Interviewer: The target is putative perlucin 7 from Haliotis: MSPLSVVCLGLLWISASSLCPEDFTREGESCYKVVPVNMSWADGWMICKTMRSFMVEIDSREEQLRVFGFLQRHHEQNKFWTGGTALYGNKQWTWMTSGNAIAYTNWIQGQPDNSYHSDTGNWDTCLALNMNKQAGWSDEQCEQTNYMLCEADAMSGSILVG

The starting design is a 78-residue minibinder: DDEVERLIRLIIRSLFEALTSDDPEERRANAREAARDHKRLGEALRRNGGSGEIEDFAEILEALIAELLEEVEADLAR

This is the structural model for those sequences.
Amino acid sequence: MSPLSVVCLGLLWISASSLCPEDFTREGESCYKVVPVNMSWADGWMICKTMRSFMVEIDSREEQLRVFGFLQRHHEQNKFWTGGTALYGNKQWTWMTSGNAIAYTNWIQGQPDNSYHSDTGNWDTCLALNMNKQAGWSDEQCEQTNYMLCEADAMSGSILVG
Amino acid sequence: DDEVERLIRLIIRSLFEALTSDDPEERRANAREAARDHKRLGEALRRNGGSGEIEDFAEILEALIAELLEEVEADLAR
């Protein structure tokens, strides 16, 4: 094998399979970063995009447990914006980046309640992950401020066997 | 609200506007505004303190701003 061929294979495998964006933490097939600043849902979308990532999308119970374990170590009492929204009409909850309707759910009991807030004239149309005593999802006004959880895809670890 | 958090939100918005603009001059203007606000953020952190997590995030923002400025200045030099 030529030295060039070996270098190319090594760089491809390292960059394709083990890299998360800078300062993201790999958990399984995804990379996660907490943005520990209270911000609106829209600002959270902006910073995730700027970091070449997206607002977290939780598609399964397995992913929910992974995210919960990741957050529990340092953020037991925070709320986190996710990519879930009903903002774009028709009252259907959707993951913003994938465009998929939300099928797996982990709503806190009684949620979503679709509350109307007469003081702001807004409905609760953004999805937050709560790490407090009632861990799970709630619908909230998109202008409220929470921490943000960003996600990026990681390459499959099976490519790096060795 | 908190001066540190307000400055971070301003930086985020400027970075996003630079990221989504097709106009190189507008991209440069927003990148430079983010850099100015990041300097103010550093001053605010020295005055008020900040958690280590906030300080680490401020460093991430600095790196994003520097990368953006380098790209924009290269584009405009053409």
């Amino acid at each position: 094998m030529s030295p060039l061929s070996v270098v190319c294979l090594g760089l491809l495998w390292i960059s394709a399979s083990s890299l998360c964006p800078e300062d993201f933490t790999r958990e399984g097939e995804s990379c996660y970063k907490v943005v520990p600043v209270n911000m609106s849902w829209a600002d959270g979308w902006m910073i995730c995009k700027t970091m070449r990532s997206f607002m977290v999308e939780i598609d399964s119970r397995e992913e929910q447990l992974r995210v919960f374990g990741f957050l529990q170590r340092h953020h037991e009492q925070n709320k986190f914006w996710t990519g879930g929204t009903a903002l774009y009409g028709n009252k259907q909850w959707t993951w913003m980046t994938s465009g998929n309707a939300i099928a797996y759910t982990n709503w806190i009991q009684g949620q979503p309640d679709n509350s109307y807030h007469s003081d702001t004239g807004n409905w609760d149309t953004c999805l937050a992950l709560n790490m407090n005593k009632q861990a799970g999802w709630s619908d909230e006004q998109c202008e409220q401020t929470n921490y943000m959880l960003c996600e990026a895809d990681a390459m499959s670890g099976s490519i790096l066997v060795g | 609200d908190d001066e540190v958090e307000r400055l971070i939100r301003l930086i985020i918005r400027s970075l996003f506007e630079a990221l989504t603009s097709d106009d190189p001059e507008e991209r440069r203007a927003n990148a430079r505004e983010a850099a100015r606000d990041h300097k103010r953020l550093g001053e605010a952190l020295r005055r008020n303190g900040g958690s280590g997590e906030i300080e680490d995030f401020a460093e991430i923002l600095e790196a994003l701003i520097a990368e953006l400025l380098e790209e924009v200045e290269a584009d405009l030099a053409r």

Where do they meet?

Designer: Every structure and outcome here is computed, and none of these binders has been made or measured. Binder helix 1 lies along the target's Val37 to Met39 loop and the helix carrying Asp43, Trp45, Met46, Ile47, Lys49 and Thr50. Binder helix 3 meets target Val35, Pro36, Ile47 and Met51, and reaches the polar Asp23, Arg52 and His75.

Interviewer: What happens on changing binder glutamate 5 to lysine?

Designer: Glu5, in helix 1, rests against target Val37. Computed binding goes down, and the variant has no reliable placement. The charge reversal may be unwelcome, though a contact with valine doesn't explain why.

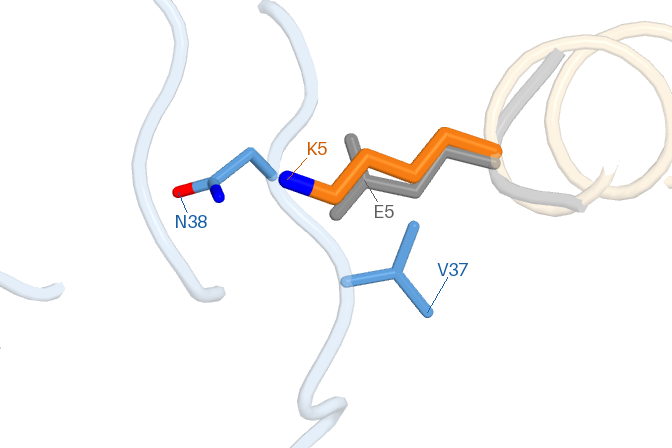
Glutamate 5 to lysine, overlaid on the parent's pose, with the old side chain gray, the new one orange, and target Val37 and Asn38 blue. Here and below, any dashes link polar atoms that lie close in one sampled model; the text follows the consensus of the predictions, so the two can differ.

Interviewer: And glutamate 53 to glutamine?

Designer: Glu53, in helix 3, touches target Pro36 and hydrogen-bonds to His75. The variant underperforms in silico, with its position uncertain. Glutamine is similar in size but neutral, so the histidine may prefer a carboxylate partner.

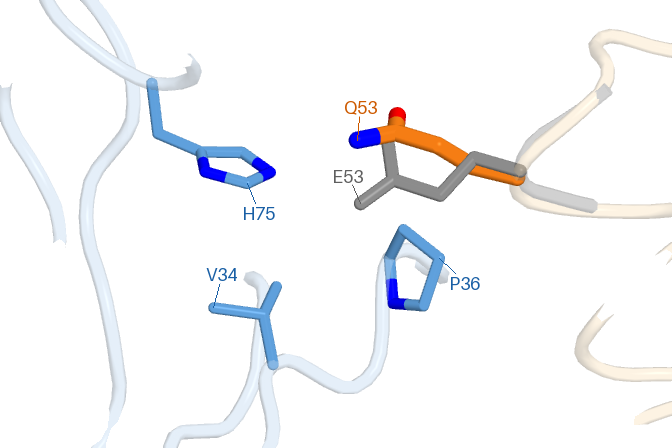
Glutamate 53 to glutamine, overlaid on the parent's pose near target Pro36 and His75.

Interviewer: What about arginine 9 to asparagine, phenylalanine 16 to methionine, phenylalanine 57 to methionine and glutamate 67 to tyrosine together?

Designer: Arg9 hydrogen-bonds to the target's Asn38 backbone and lies against Met39. Phe16 covers target Trp45, Met46 and Lys49; Phe57 covers Val35, Ile47 and Met51; and Glu67 forms a salt bridge with Arg52. The combination is predicted to diminish binding, and no clear arrangement emerges. Lost aromatic packing or polar pairing could each contribute.

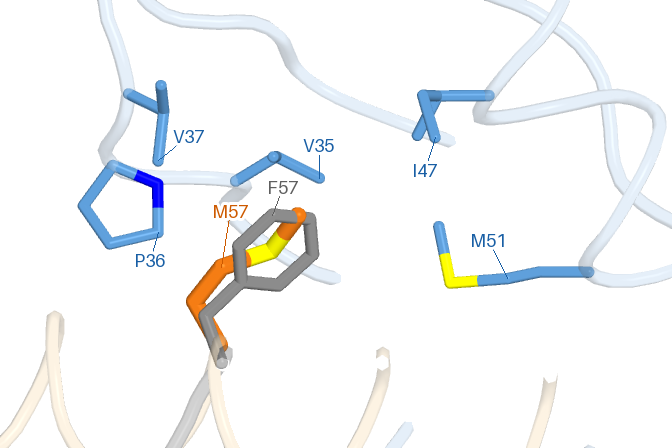
Phenylalanine 57 to methionine, among target Val35, Pro36, Val37, Ile47 and Met51.

Interviewer: Suppose the only edit is arginine 9 to tyrosine.

Designer: That replaces the same contacts with target Asn38 and Met39. By the model, this variant is less likely to bind, and it has no dependable pose. Arginine's long, flexible hydrogen-bond donor may reach that backbone better than tyrosine or asparagine can.

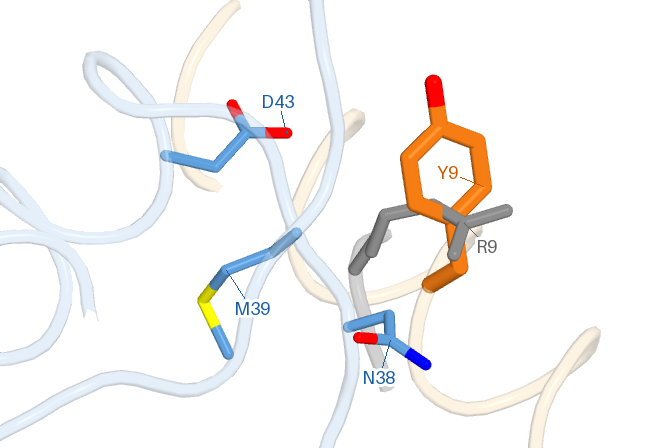
Arginine 9 to tyrosine, beside target Asn38, Met39 and Asp43.

Interviewer: How does leucine 19 to valine fare?

Designer: Leu19, in helix 1, leans on target Thr50. Computed binding goes up, and this becomes the parent sequence, the base for further edits. Val19 makes no lasting target contact, so the gain is hard to explain. Perhaps a shorter side chain lets its neighbours settle.

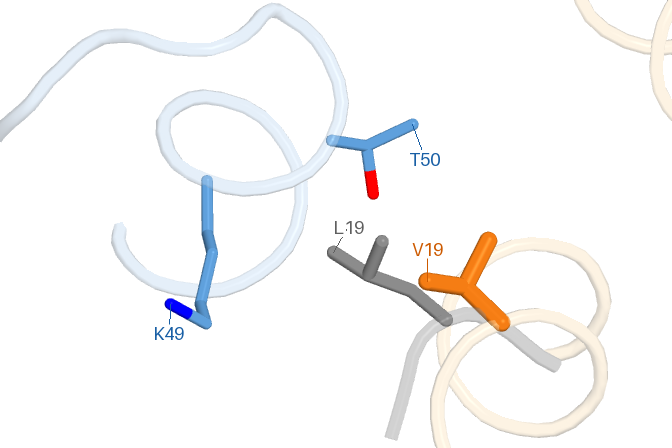
Leucine 19 to valine, near target Lys49 and Thr50.

Interviewer: And arginine 13 to glutamine?

Designer: Arg13, in helix 1, sits against target Asp43 in a salt bridge. Computed binding goes down sharply, leaving no trustworthy placement. Glutamine is shorter and uncharged, which suggests that the charge pair is an important anchor.

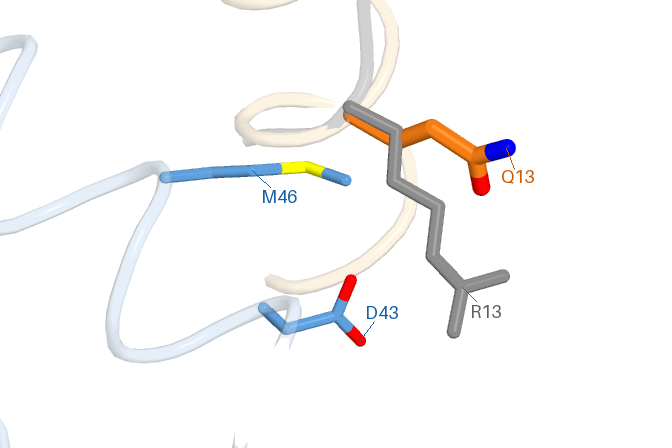
Arginine 13 to glutamine, overlaid on the parent's pose near target Asp43 and Met46.

Interviewer: What comes of phenylalanine 16 to tyrosine with isoleucine 60 to glutamate?

Designer: In this parent, Phe16 touches target Trp45 and Met46, while Ile60, in helix 3, touches Asp23. The pair is predicted to boost binding greatly, and both join the parent sequence. Tyr16 keeps those partners and also meets Lys49. Glu60 forms a salt bridge with target Lys33, despite lying against the similarly charged Asp23, and binder Glu53 now nestles against His75. The new charge pair, the ring's added hydroxyl, or both could be responsible.

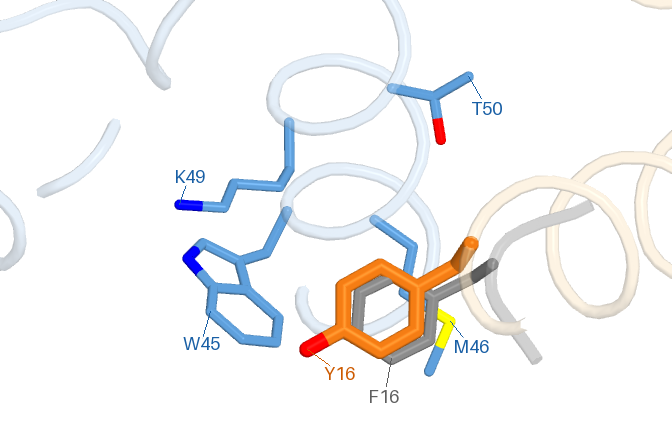
Phenylalanine 16 to tyrosine, beside target Trp45, Met46, Lys49 and Thr50.

Interviewer: What about glycine 42 to valine?

Designer: Gly42, in helix 2, has no stable target contact. The variant underperforms badly in silico. Val42 has none either, but binder Leu64 gains contact with target Thr50, and binder Glu5 loses a hydrogen bond to Asn38. A branched side chain may disturb how the helices fit together, shifting the interface indirectly.

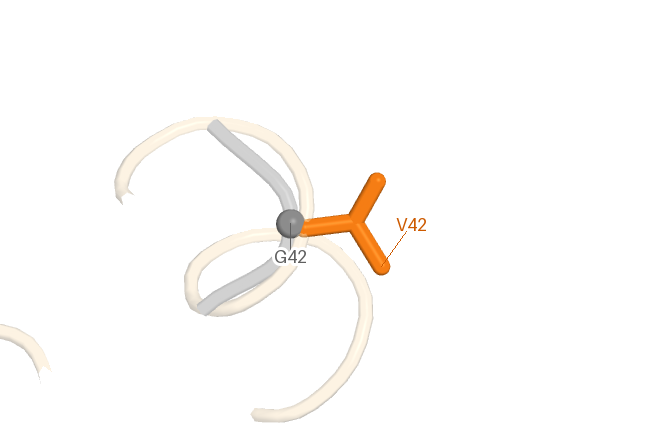
Glycine 42 to valine, with no target residue close enough to draw.

Interviewer: Take arginine 13 to methionine, leucine 15 to glutamate, tyrosine 16 to methionine and glutamate 60 to alanine.

Designer: Arg13 and Glu60 pair with target Asp43 and Lys33, Leu15 touches Thr50, and Tyr16 covers Trp45, Met46 and Lys49. The model makes this variant far less likely to bind and cannot place it reliably. Removing those salt bridges and the ring, while putting charge at a packing position, offers several possible causes.

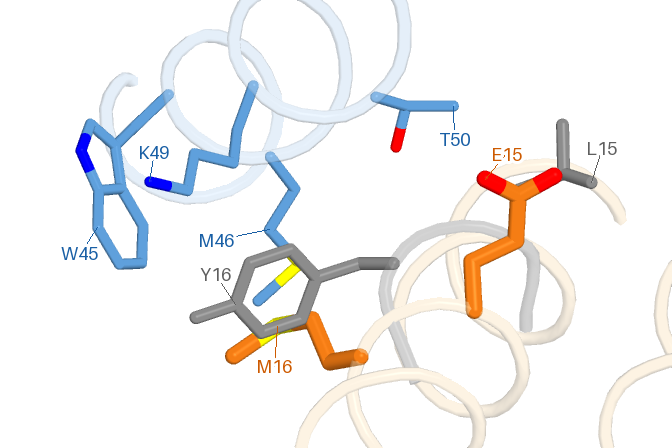
Tyrosine 16 to methionine and leucine 15 to glutamate, overlaid on the parent's pose near target Trp45, Met46, Lys49 and Thr50.

Interviewer: And tyrosine 16 to valine with glutamate 53 to glutamine?

Designer: Tyr16 lies on that same patch of target helix, and Glu53 meets Pro36 and His75. Computed binding falls steeply, with no settled pose. Glutamine 53 is already unfavorable alone in the starting design, and valine probably adds to the loss by covering less surface than a ring.

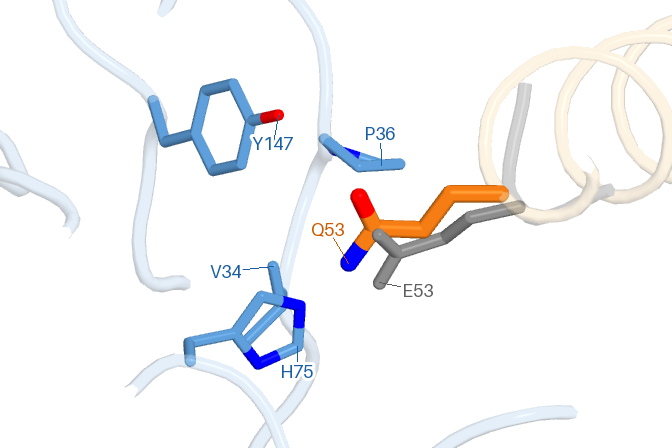
Glutamate 53 to glutamine, overlaid on the parent's pose near target Val34, Pro36, His75 and Tyr147.

Interviewer: What does glutamate 59 to glycine do?

Designer: Glu59, in helix 3, has no regular target partner. Computed binding stays about level, and the parent sequence is kept. Gly59 also lacks a partner, and the helix appears to tolerate its flexibility.

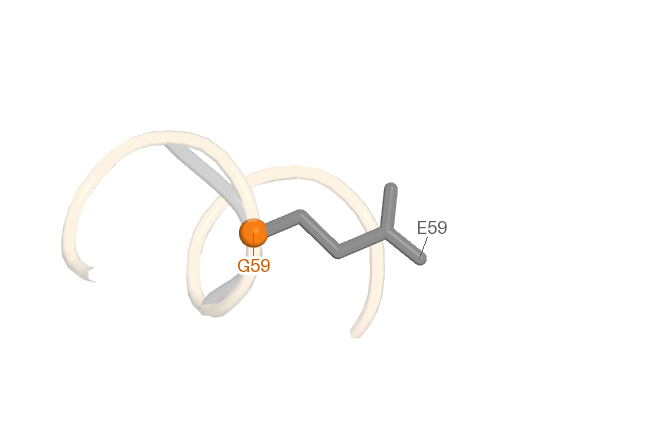
Glutamate 59 to glycine, with no target residue near enough to show.

Interviewer: How about tyrosine 16 to phenylalanine, glutamate 53 to histidine, isoleucine 54 to proline and glutamate 60 to isoleucine?

Designer: Tyr16 covers the target helix, Glu53 bonds to His75, Ile54 grazes Pro36, and Glu60 pairs with Lys33. This set is predicted to diminish binding severely, and its placement is unresolved. It undoes the favorable pair at 16 and 60, removes the carboxylate at 53 and adds a proline that may distort helix 3. No single edit can take the blame.

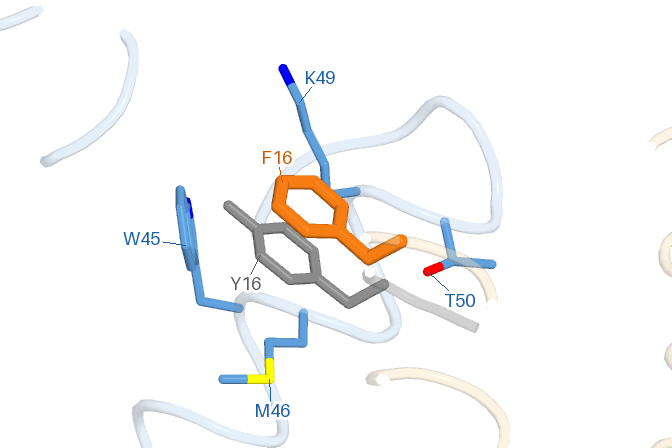
Tyrosine 16 to phenylalanine, overlaid on the parent's pose near target Trp45, Met46, Lys49 and Thr50.

Interviewer: And glutamate 67 to arginine?

Designer: In this parent, Glu67 only brushes target Arg52. The variant underperforms in silico, even though Arg67 finds a salt bridge with target Glu22. Positive charge near Arg52 may cost more than the new pair returns.

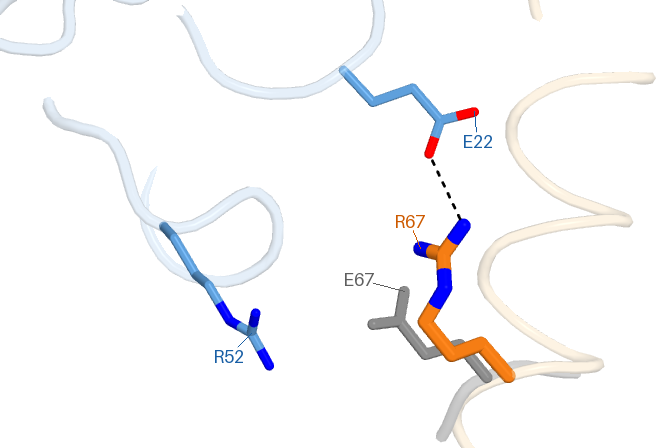
Glutamate 67 to arginine, with target Glu22 and Arg52.

Interviewer: What about leucine 7 to valine, glutamate 17 to glutamine, alanine 44 to valine and leucine 68 to alanine?

Designer: These span all three helices, and none holds a target contact. The variant outperforms in silico, so all four enter the parent sequence. The new residues also stay off the target, while binder Glu5 gains packing against Asn38 and binder Ile12 loses Met46. The bundle may adjust subtly, but the contacts don't explain the gain.

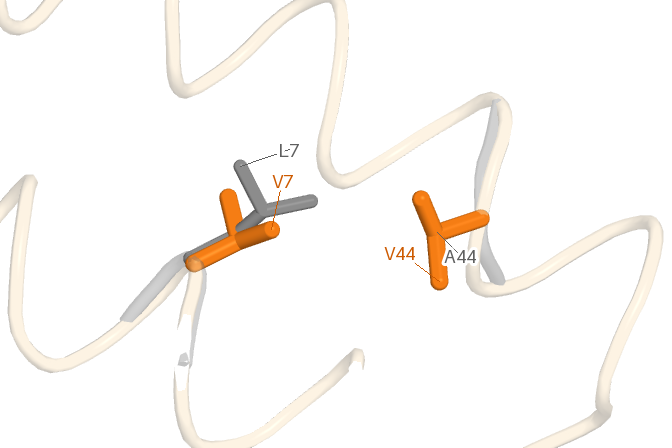
Leucine 7 to valine and alanine 44 to valine, with the old binder overlaid on the new pose and no target residue in range.

Interviewer: How does glutamate 53 to phenylalanine fare with glutamate 67 to isoleucine?

Designer: Glu53 touches target Pro36 and hydrogen-bonds to His75, and Glu67 here has its salt bridge with Arg52. Computed binding goes down. Phe53 still lies against Pro36 and His75 but lacks the hydrogen bond. Ile67 leaves the target, and binder Glu71 loses its own bridge to Arg52. Hydrophobic bulk seems a poor substitute for these polar interactions.

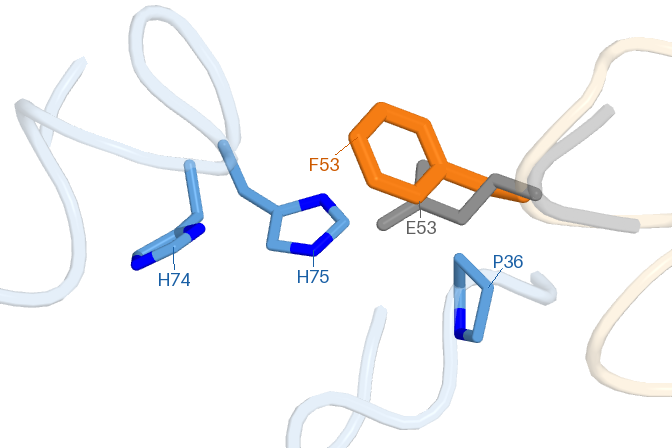
Glutamate 53 to phenylalanine, beside target Pro36, His74 and His75.

Interviewer: And leucine 64 to isoleucine with glutamate 71 to serine?

Designer: Both are in helix 3, where Leu64 skims target Thr50 and Met51 and Glu71 pairs with Arg52. Predicted binding is essentially unchanged, so the parent sequence stays. Ile64 makes the same light contact, and Ser71 loses the bridge. That bridge may be dispensable because Glu67 also serves Arg52.

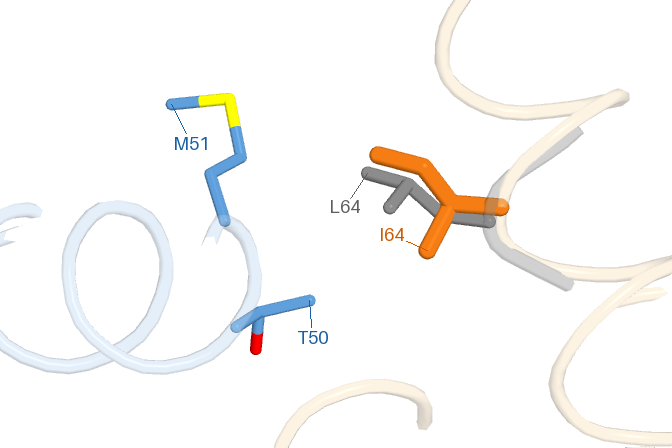
Leucine 64 to isoleucine, near target Thr50 and Met51.

Interviewer: What happens with isoleucine 12 to glycine, tyrosine 16 to lysine, glutamate 53 to phenylalanine and glutamate 71 to aspartate?

Designer: Ile12, in helix 1, sits against target Met39 and Ile47. Tyr16 meets Met46 and Lys49, Glu53 meets Pro36 and His75, and Glu71 pairs with Arg52. The variant is much less likely to bind, by the model, and lacks a convincing pose. Glycine removes hydrophobic packing and lysine may repel Lys49, though the edits' separate effects are unknown.

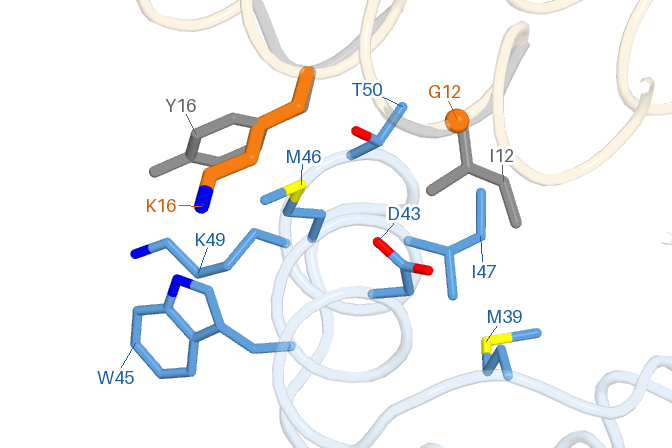
Tyrosine 16 to lysine and isoleucine 12 to glycine, overlaid on the parent's pose near target Met39, Met46, Ile47 and Lys49.

Interviewer: Which design comes out best overall?

Designer: The one carrying Val7, Tyr16, Gln17, Val19, Val44, Glu60 and Ala68. It far outperforms the start in silico, with a confidently predicted interface: DDEVERVIRLIIRSLYQAVTSDDPEERRANAREAARDHKRLGEVLRRNGGSGEIEDFAEELEALIAEALEEVEADLAR

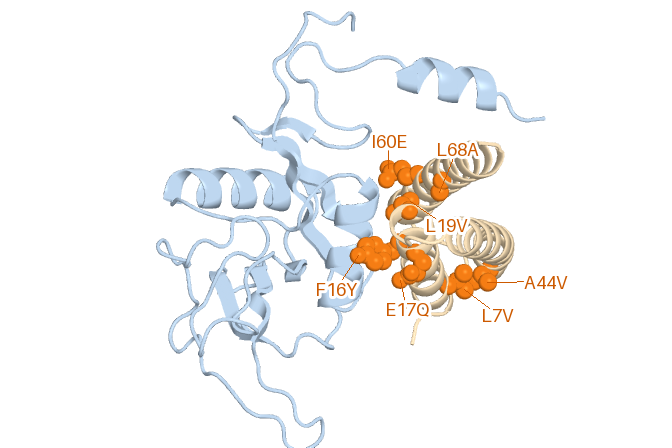
The final complex, with the target pale blue, the binder pale orange, and side chains that differ from the start as orange spheres.

Interviewer: So what does this target want from a binder?

Designer: The predictions favor a hydrophobic center bordered by matched polar groups. Binder Ile8, Ile12, Leu15, Ile54 and Phe57 cover the target from Val35 to Val37, along with Met39, Ile47 and Thr50, though none is edited alone. Position 16 appears to suit an aromatic ring against Met46 and Lys49, with tyrosine favored in company with Glu60.

Around that center, they favor arginine at 9 for the target's Asn38 backbone and especially at 13 for Asp43. Glutamate suits position 5 by Asn38, 53 by His75, 60 by Lys33 and 67 by Arg52. Valine is preferred to leucine at 19, while 59, 64 and 71 tolerate the edits seen here.

They argue against reversing charge at 5 or 67, neutralizing 13 or 53, and putting valine's bulk at 42, even though that position has no stable contact with the target.